Q: What chemical problem does this site on a bacterial DUF2237 domain-containing protein pose?

A: It is mostly loops, mixing greasy side chains with charges and exposed backbone. A binder has to cover the former while finding partners for the polar groups it buries.

Q: The target is MMTAYRAVRTLLALYLKAAPVMAKNVLGTDLQDCSQDPLTGFFRDGCCHTGAEDVGLHIVCSQVTAEFLEFSKSVGNDLSTPHPEFGFPGLKPGNRWCLCALRWKEAFEAGVAPSVVLEATHISTLEFIDLEDLQEHAVDG

The starting 74-residue minibinder is MEELLEELFELMRAARRDPSYKKVIEEYLESIEDEKIREKLIKIYNFYEYIKKNFGGDNGPGPVFLAYIKEVLQ

Predicted complex (target, then binder):
């Protein structure tokens, strides 16, 4: 009985982990991977997931440009310098990264927003940024 | 504890858009009667503010913040 109880508890824990409610993107479909190289996401799992701990809301899957990286550095969000102690690799033009929603919006208001991978951008982004604005910056396939 | 922490995170999110919420956070933290819980939440809030001020938000140490939360709450 005790051995069977332990086995059942273990299987339930694995089952609960294996069947999560899938997060949605801004298009209303299943949230897709943003980038595994560089490894992005608040949880460093490659996906722009979010949760209560993600106060910054790292939810916009962005394909960065040299212009954006320079702007971001000038406003105190330096994304070019590596920080291996935090698992931050330093970004280069063309890299994809889960940006804070308000940082993407800041760049958008300055006319230098990076491109957006809509299928990899968490649906909660729509609380801060209109879908039409995201669509205008969408990465082409 | 989880409910109190989730409320703190909600206020911290609000403070990113409206800095006047920093006062609301301070009042919220002071309202927590359990001293041990209050001290833990203050540590978490102060560490987040340190990270935000020093690292800008997107090159920040998400995994380090998560590890700190776990350490404080154990």
């Amino acid at each position: 009985m005790m051995t069977a109880y332990r086995a059942v508890r273990t299987l339930l824990a694995l089952y609960l982990k294996a069947a999560p409610v899938m997060a949605k993107n801004v298009l209303g479909t299943d949230l897709q991977d943003c980038s595994q190289d560089p490894l992005t996401g608040f949880f460093r799992d490659g996906c722009c997931h979010t949760g209560a701990e993600d106060v910054g809301l790292h939810i916009v899957c962005s394909q960065v440009t040299a212009e954006f990286l320079e702007f971001s550095k000038s406003v105190g969000n330096d994304l070019s310098t590596p920080h291996p102690e935090f698992g931050f690799p330093g970004l280069k033009p063309g890299n994809r990264w889960c940006l804070c929603a308000l940082r993407w919006k800041e760049a958008f208001e300055a006319g230098v927003a990076p491109s957006v991978v809509l299928e990899a951008t968490h649906i909660s982004t729509l609380e801060f940024i209109d879908l039409e604005d995201l669509q205008e910056h969408a990465v082409d396939g | 504890m989880e409910e109190l922490l989730e409320e703190l995170f909600e206020l911290m999110r609000a403070a990113r858009r409206d800095p006047s919420y920093k006062k609301v956070i301070e009042e919220y933290l002071e309202s927590i009667e359990d001293e041990k819980i209050r001290e833990k939440l203050i540590k978490i809030y102060n560490f987040y503010e340190y990270i935000k001020k020093n690292f800008g938000g997107d090159n920040g140490p998400g995994p380090v913040f998560l590890a700190y939360i776990k350490e404080v709450l154990q």

What evidence do we have?

A: Every structure and binding effect here is computed, not measured. Each mutant is compared with the reference, the best design so far.

Q: Binder F55, in helix 3, rests on target F86. What does F55->Y do to affinity?

A: It leaves predicted affinity about the same and is not kept. Tyrosine also reaches target H83, with no evident benefit.

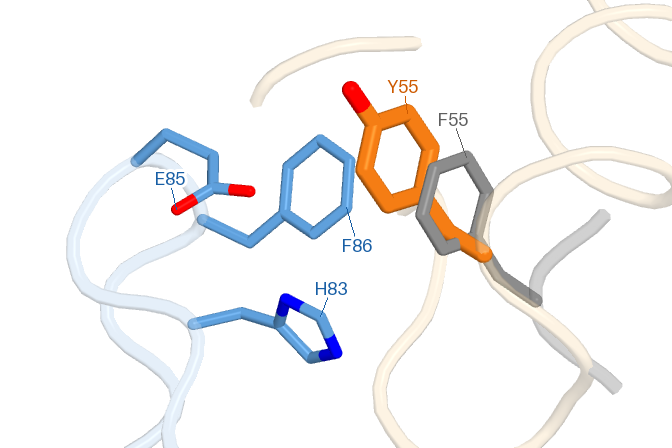
F55->Y beside target H83, E85 and F86, with the old side chain gray, the new one orange and target residues blue. Each close-up shows one of several predicted models, with close polar atoms joined by dashes; the discussion ignores those that don't recur across predictions.

Q: R13, in helix 1, hydrogen-bonds to the backbone of target A52 and lies against V55 and L57. Summarise the consequence of R13->M.

A: Reduced predicted binding, with no reliable placement on the target. Methionine's side chain cannot donate that hydrogen bond, which may be why.

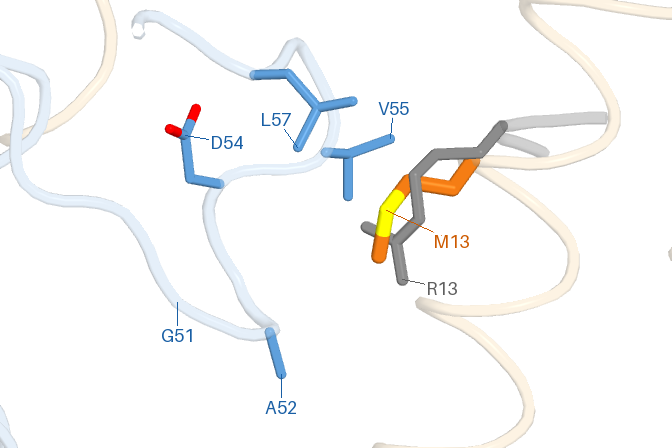
R13->M near target A52, V55 and L57.

Q: Binder F55 touches target F86. In the following loop, N59 bonds to target D78's backbone and touches H83 and F88, while G60's backbone bonds to target R44. Would F55->Y/N59->S/G60->P bind less well?

A: No, it is predicted to bind better and becomes the reference. Y55 keeps target F86, but S59 and P60 only graze the target. The binder shifts, losing several backbone hydrogen bonds while its D58 gains a salt bridge to target R103. F55->Y alone changed little, so the reshaped loop may be responsible.

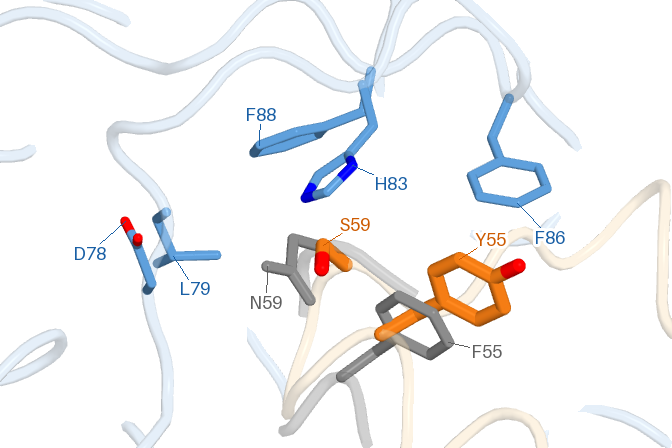
N59->S and F55->Y near target D78, H83, F86 and F88.

Q: Binder M12 touches target V55, R13 holds target A52 and L57, and Y55 meets target F86. Would M12->R/R13->M/Y55->K tighten or loosen the grip?

A: Loosen it greatly, the prediction says, leaving no dependable pose. R13->M was already unfavorable, and charges at two greasy contacts may add to the cost.

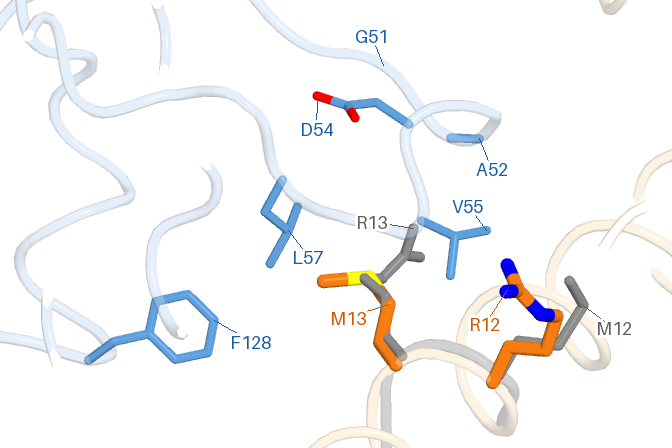
R13->M and M12->R, overlaid on the reference pose, near target A52, V55 and L57.

Q: F9, in helix 1, covers target A52, E53 and V55. How does F9->L affect affinity?

A: It lowers predicted affinity. Leucine holds only target E53, probably being too small to span the patch. Binder D58 also loses its salt bridge.

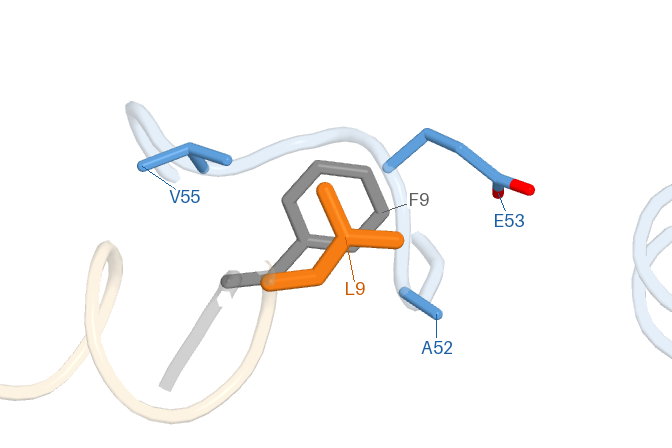
F9->L beside target A52, E53 and V55.

Q: Binder E6 grazes target A52, V24 in helix 2 has no lasting contact, and F65 in helix 4 brushes target F42 and E53. What follows from E6->N/V24->A/F65->H?

A: Greatly enhanced predicted binding, and a new reference. H65 settles on target F42, while N6 and A24 add no contacts. Binder Y48 gains a hydrogen bond to target E53's backbone, and G56 regains one to R103, though D58's salt bridge goes. Better seating may explain the gain, but no single mutation can be credited.

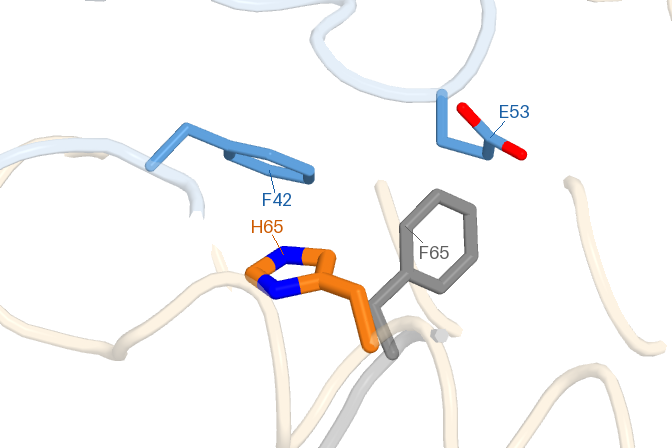
F65->H beside target F42 and E53.

Q: Binder F9 still covers target A52, E53 and V55. Would F9->N bind less well?

A: Yes, far less well in the model. Asparagine bonds to target A52's backbone and touches V55, but loses E53. As with leucine, the ring's broad surface seems to be missed.

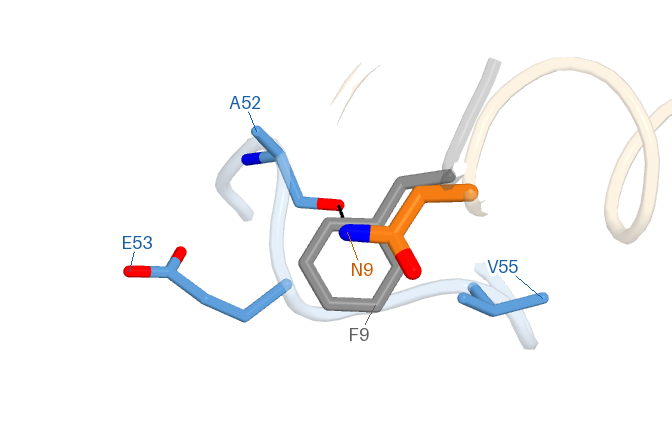
F9->N beside target A52, E53 and V55.

Q: Binder S59 now touches target F88 and bonds through its backbone to R44. Binder P61 rests on target R44 and F86, and V64 skims F86. Would S59->I/P61->S/V64->G tighten or loosen the grip?

A: Neither, by prediction, so the reference stays. I59 adds target H83 and F86, while binder positions 60, 61 and 64 lose F86. Gains and losses may cancel.

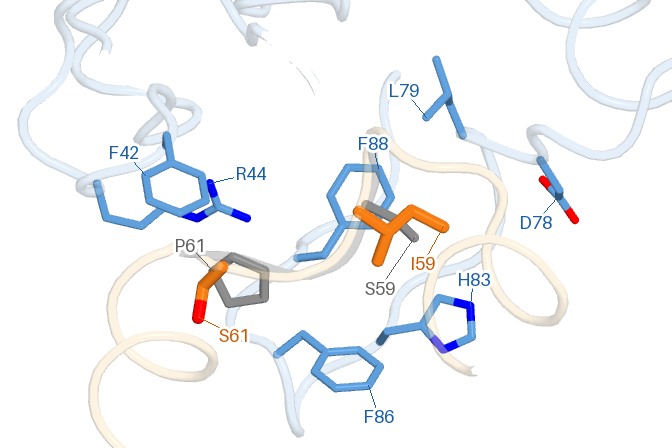
S59->I and P61->S near target R44, H83, F86 and F88.

Q: I51, in helix 3, has no persistent target contact. What does I51->Q do to affinity?

A: It raises predicted affinity and is carried forward. Glutamine makes no lasting contact either, so contacts do not explain the gain.

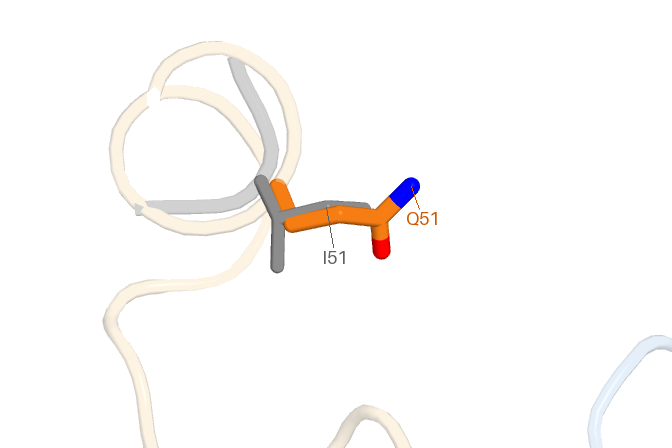
I51->Q, with no target residue close enough to draw.

Q: Binder E2 forms a salt bridge with target R9, and binder F9 covers target A52, E53 and V55. The binder's loop residue D58 hydrogen-bonds to target N77, W97 and C100. Summarise E2->Y/F9->Y/D58->N.

A: Sharply reduced predicted binding. Y2 trades the salt bridge for contact with target R6, Y9 loses target V55, and N58 merely rests on target L79 and F88. Losing the aspartate's hydrogen bonds is a plausible cause, though the other mutations may contribute.

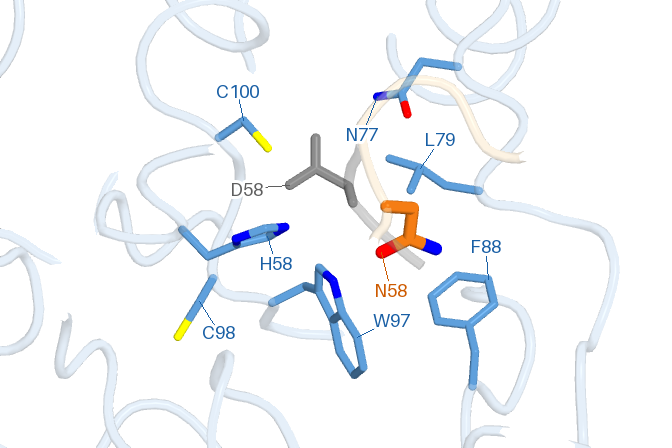
D58->N among target N77, L79, F88, W97 and C100.

Q: Binder R13 holds target A52, V55 and L57, P60 touches target F86, and P63 meets target F43 and R44. Would R13->K/P60->G/P63->L bind less well?

A: No, about as well in the model, and it is not kept. G60 barely reaches the target, and L63 swaps target R44 for Y5. K13 retains arginine's contacts and adds a bond to target G51's backbone, suggesting that a long hydrogen-bond donor suffices.

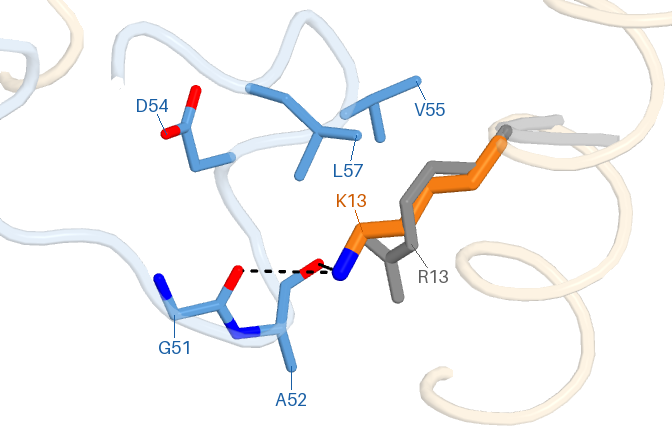
R13->K near target G51, A52, V55 and L57.

Q: Binder R16 touches target V55, R17 touches target F128, and G57's backbone bonds to target H58. Would R16->K/R17->F/G57->E tighten or loosen the grip?

A: Probably neither, as modelled, and the reference stands. K16 and F17 reach target L102, and E57 forms a salt bridge with target R103. Binder G56 and D58 lose backbone bonds, perhaps offsetting this.

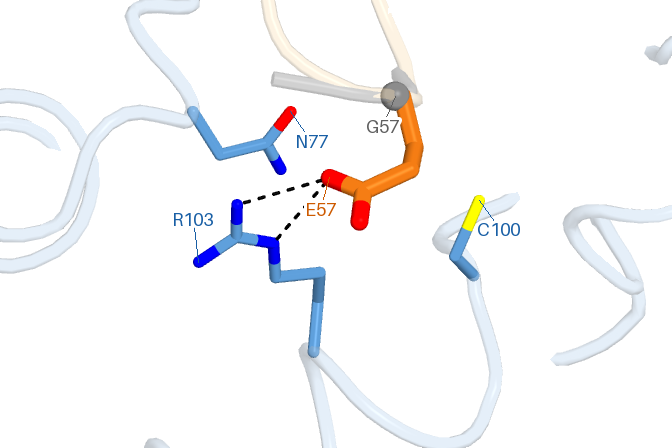
G57->E beside target N77, C100 and R103.

Q: V64, in helix 4, only skims target F86. What does V64->L do to affinity?

A: It raises predicted affinity, giving a new reference. Leucine sits against target F86, its extra length presumably closing a greasy gap.

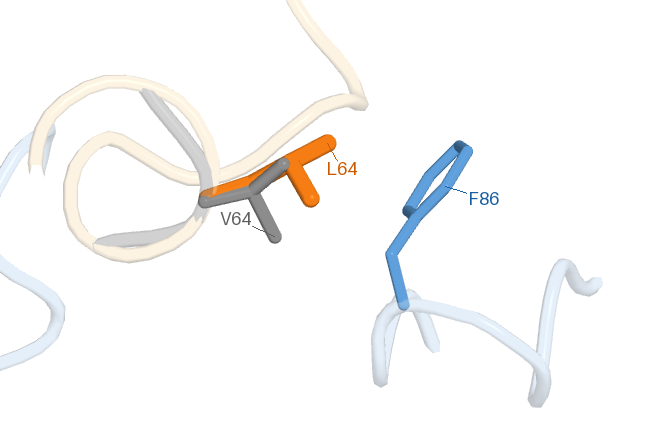
V64->L beside target F86.

Q: Y48, in helix 3, bonds to target E53's backbone and leans on V55. What is the consequence of Y48->N?

A: Much weaker predicted binding. Asparagine loses the bond and hardly reaches target V55. Although polar, it appears too short for either job.

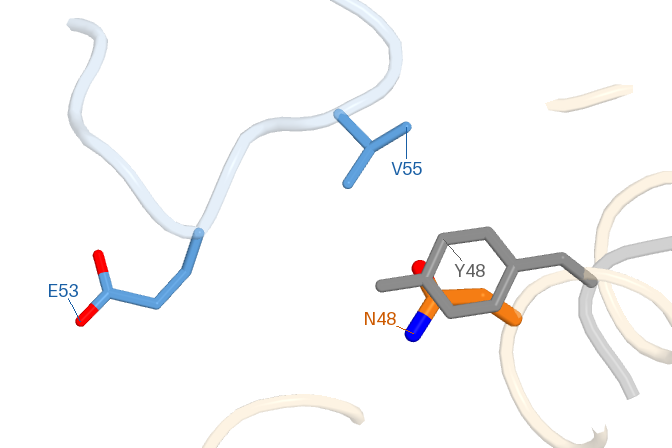
Y48->N near target E53 and V55.

Q: Binder Y48 holds target E53 and V55, Y55 touches target H83 and F86, and P63 meets target F43. Would Y48->N/Y55->L/P63->M bind less well?

A: Yes, far less well by prediction. N48 again loses its bond, L55 keeps only target F86, and M63 just brushes target F42 and F43. Y48->N could account for this alone, so we learn little about the others.

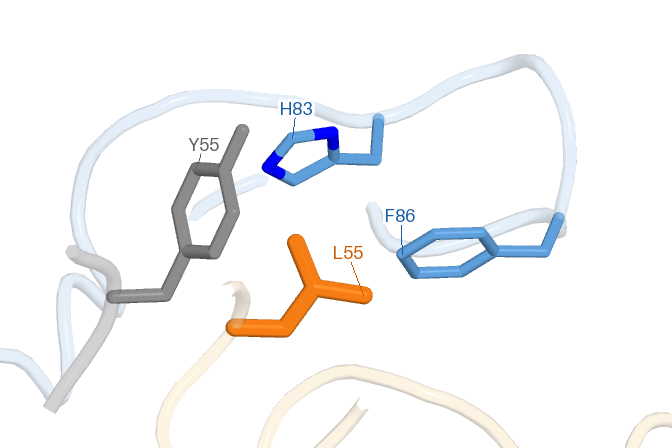
Y55->L beside target H83 and F86.

Q: P60, in the binder's loop, rests on target F86. Would P60->K tighten or loosen the grip?

A: Neither is expected, and it is not kept. Lysine also touches target F86, so proline's rigidity seems dispensable here.

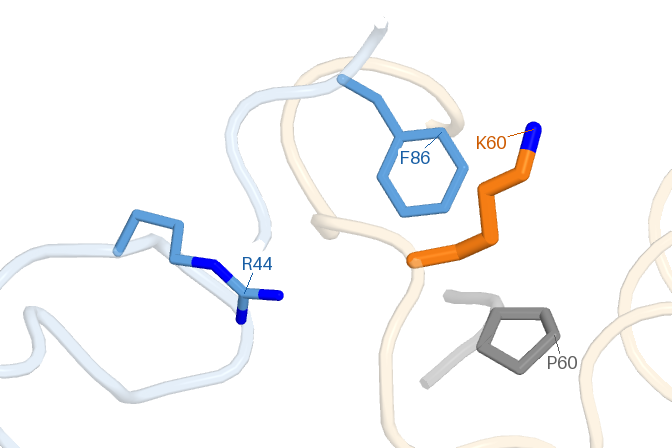
P60->K near target R44 and F86.

Q: Which design is best overall?

A: The one carrying E6->N/V24->A/I51->Q/F55->Y/N59->S/G60->P/V64->L/F65->H. It is predicted to bind far better than the start, with a confidently modelled interface.

Its sequence is MEELLNELFELMRAARRDPSYKKAIEEYLESIEDEKIREKLIKIYNFYEYQKKNYGGDSPPGPLHLAYIKEVLQ

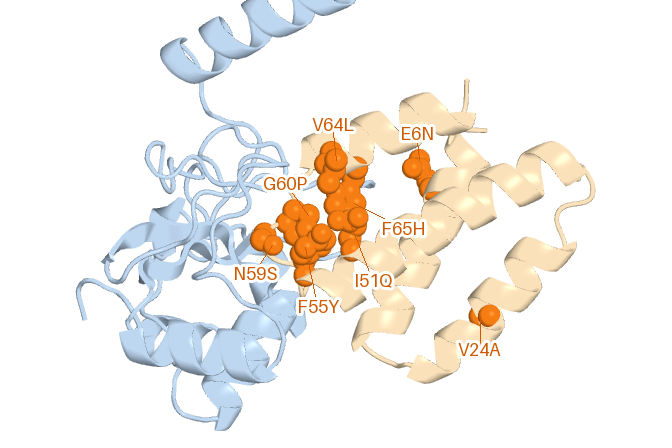
The final complex, with the target pale blue, the binder pale orange and side chains that differ from the start as orange spheres.

Q: What does this target want from a binder?

A: Around target A52, E53 and V55, the predictions favor phenylalanine at binder position 9, a long donor such as arginine or lysine at 13, and tyrosine at 48. Together these cover greasy surface and hydrogen-bond to exposed backbone.

Beside target F86, they favor leucine at binder 64 and accept either phenylalanine or tyrosine at 55, while 60 is tolerant. Glutamine at 51 is favored for unclear reasons. Aspartate at 58, bonded to target N77, W97 and C100, and histidine at 65 look worth keeping, though both were only changed alongside other mutations.

The predictions argue against shrinking binder residues 9 or 48, removing the donor at 13, or assuming that an added contact means tighter binding.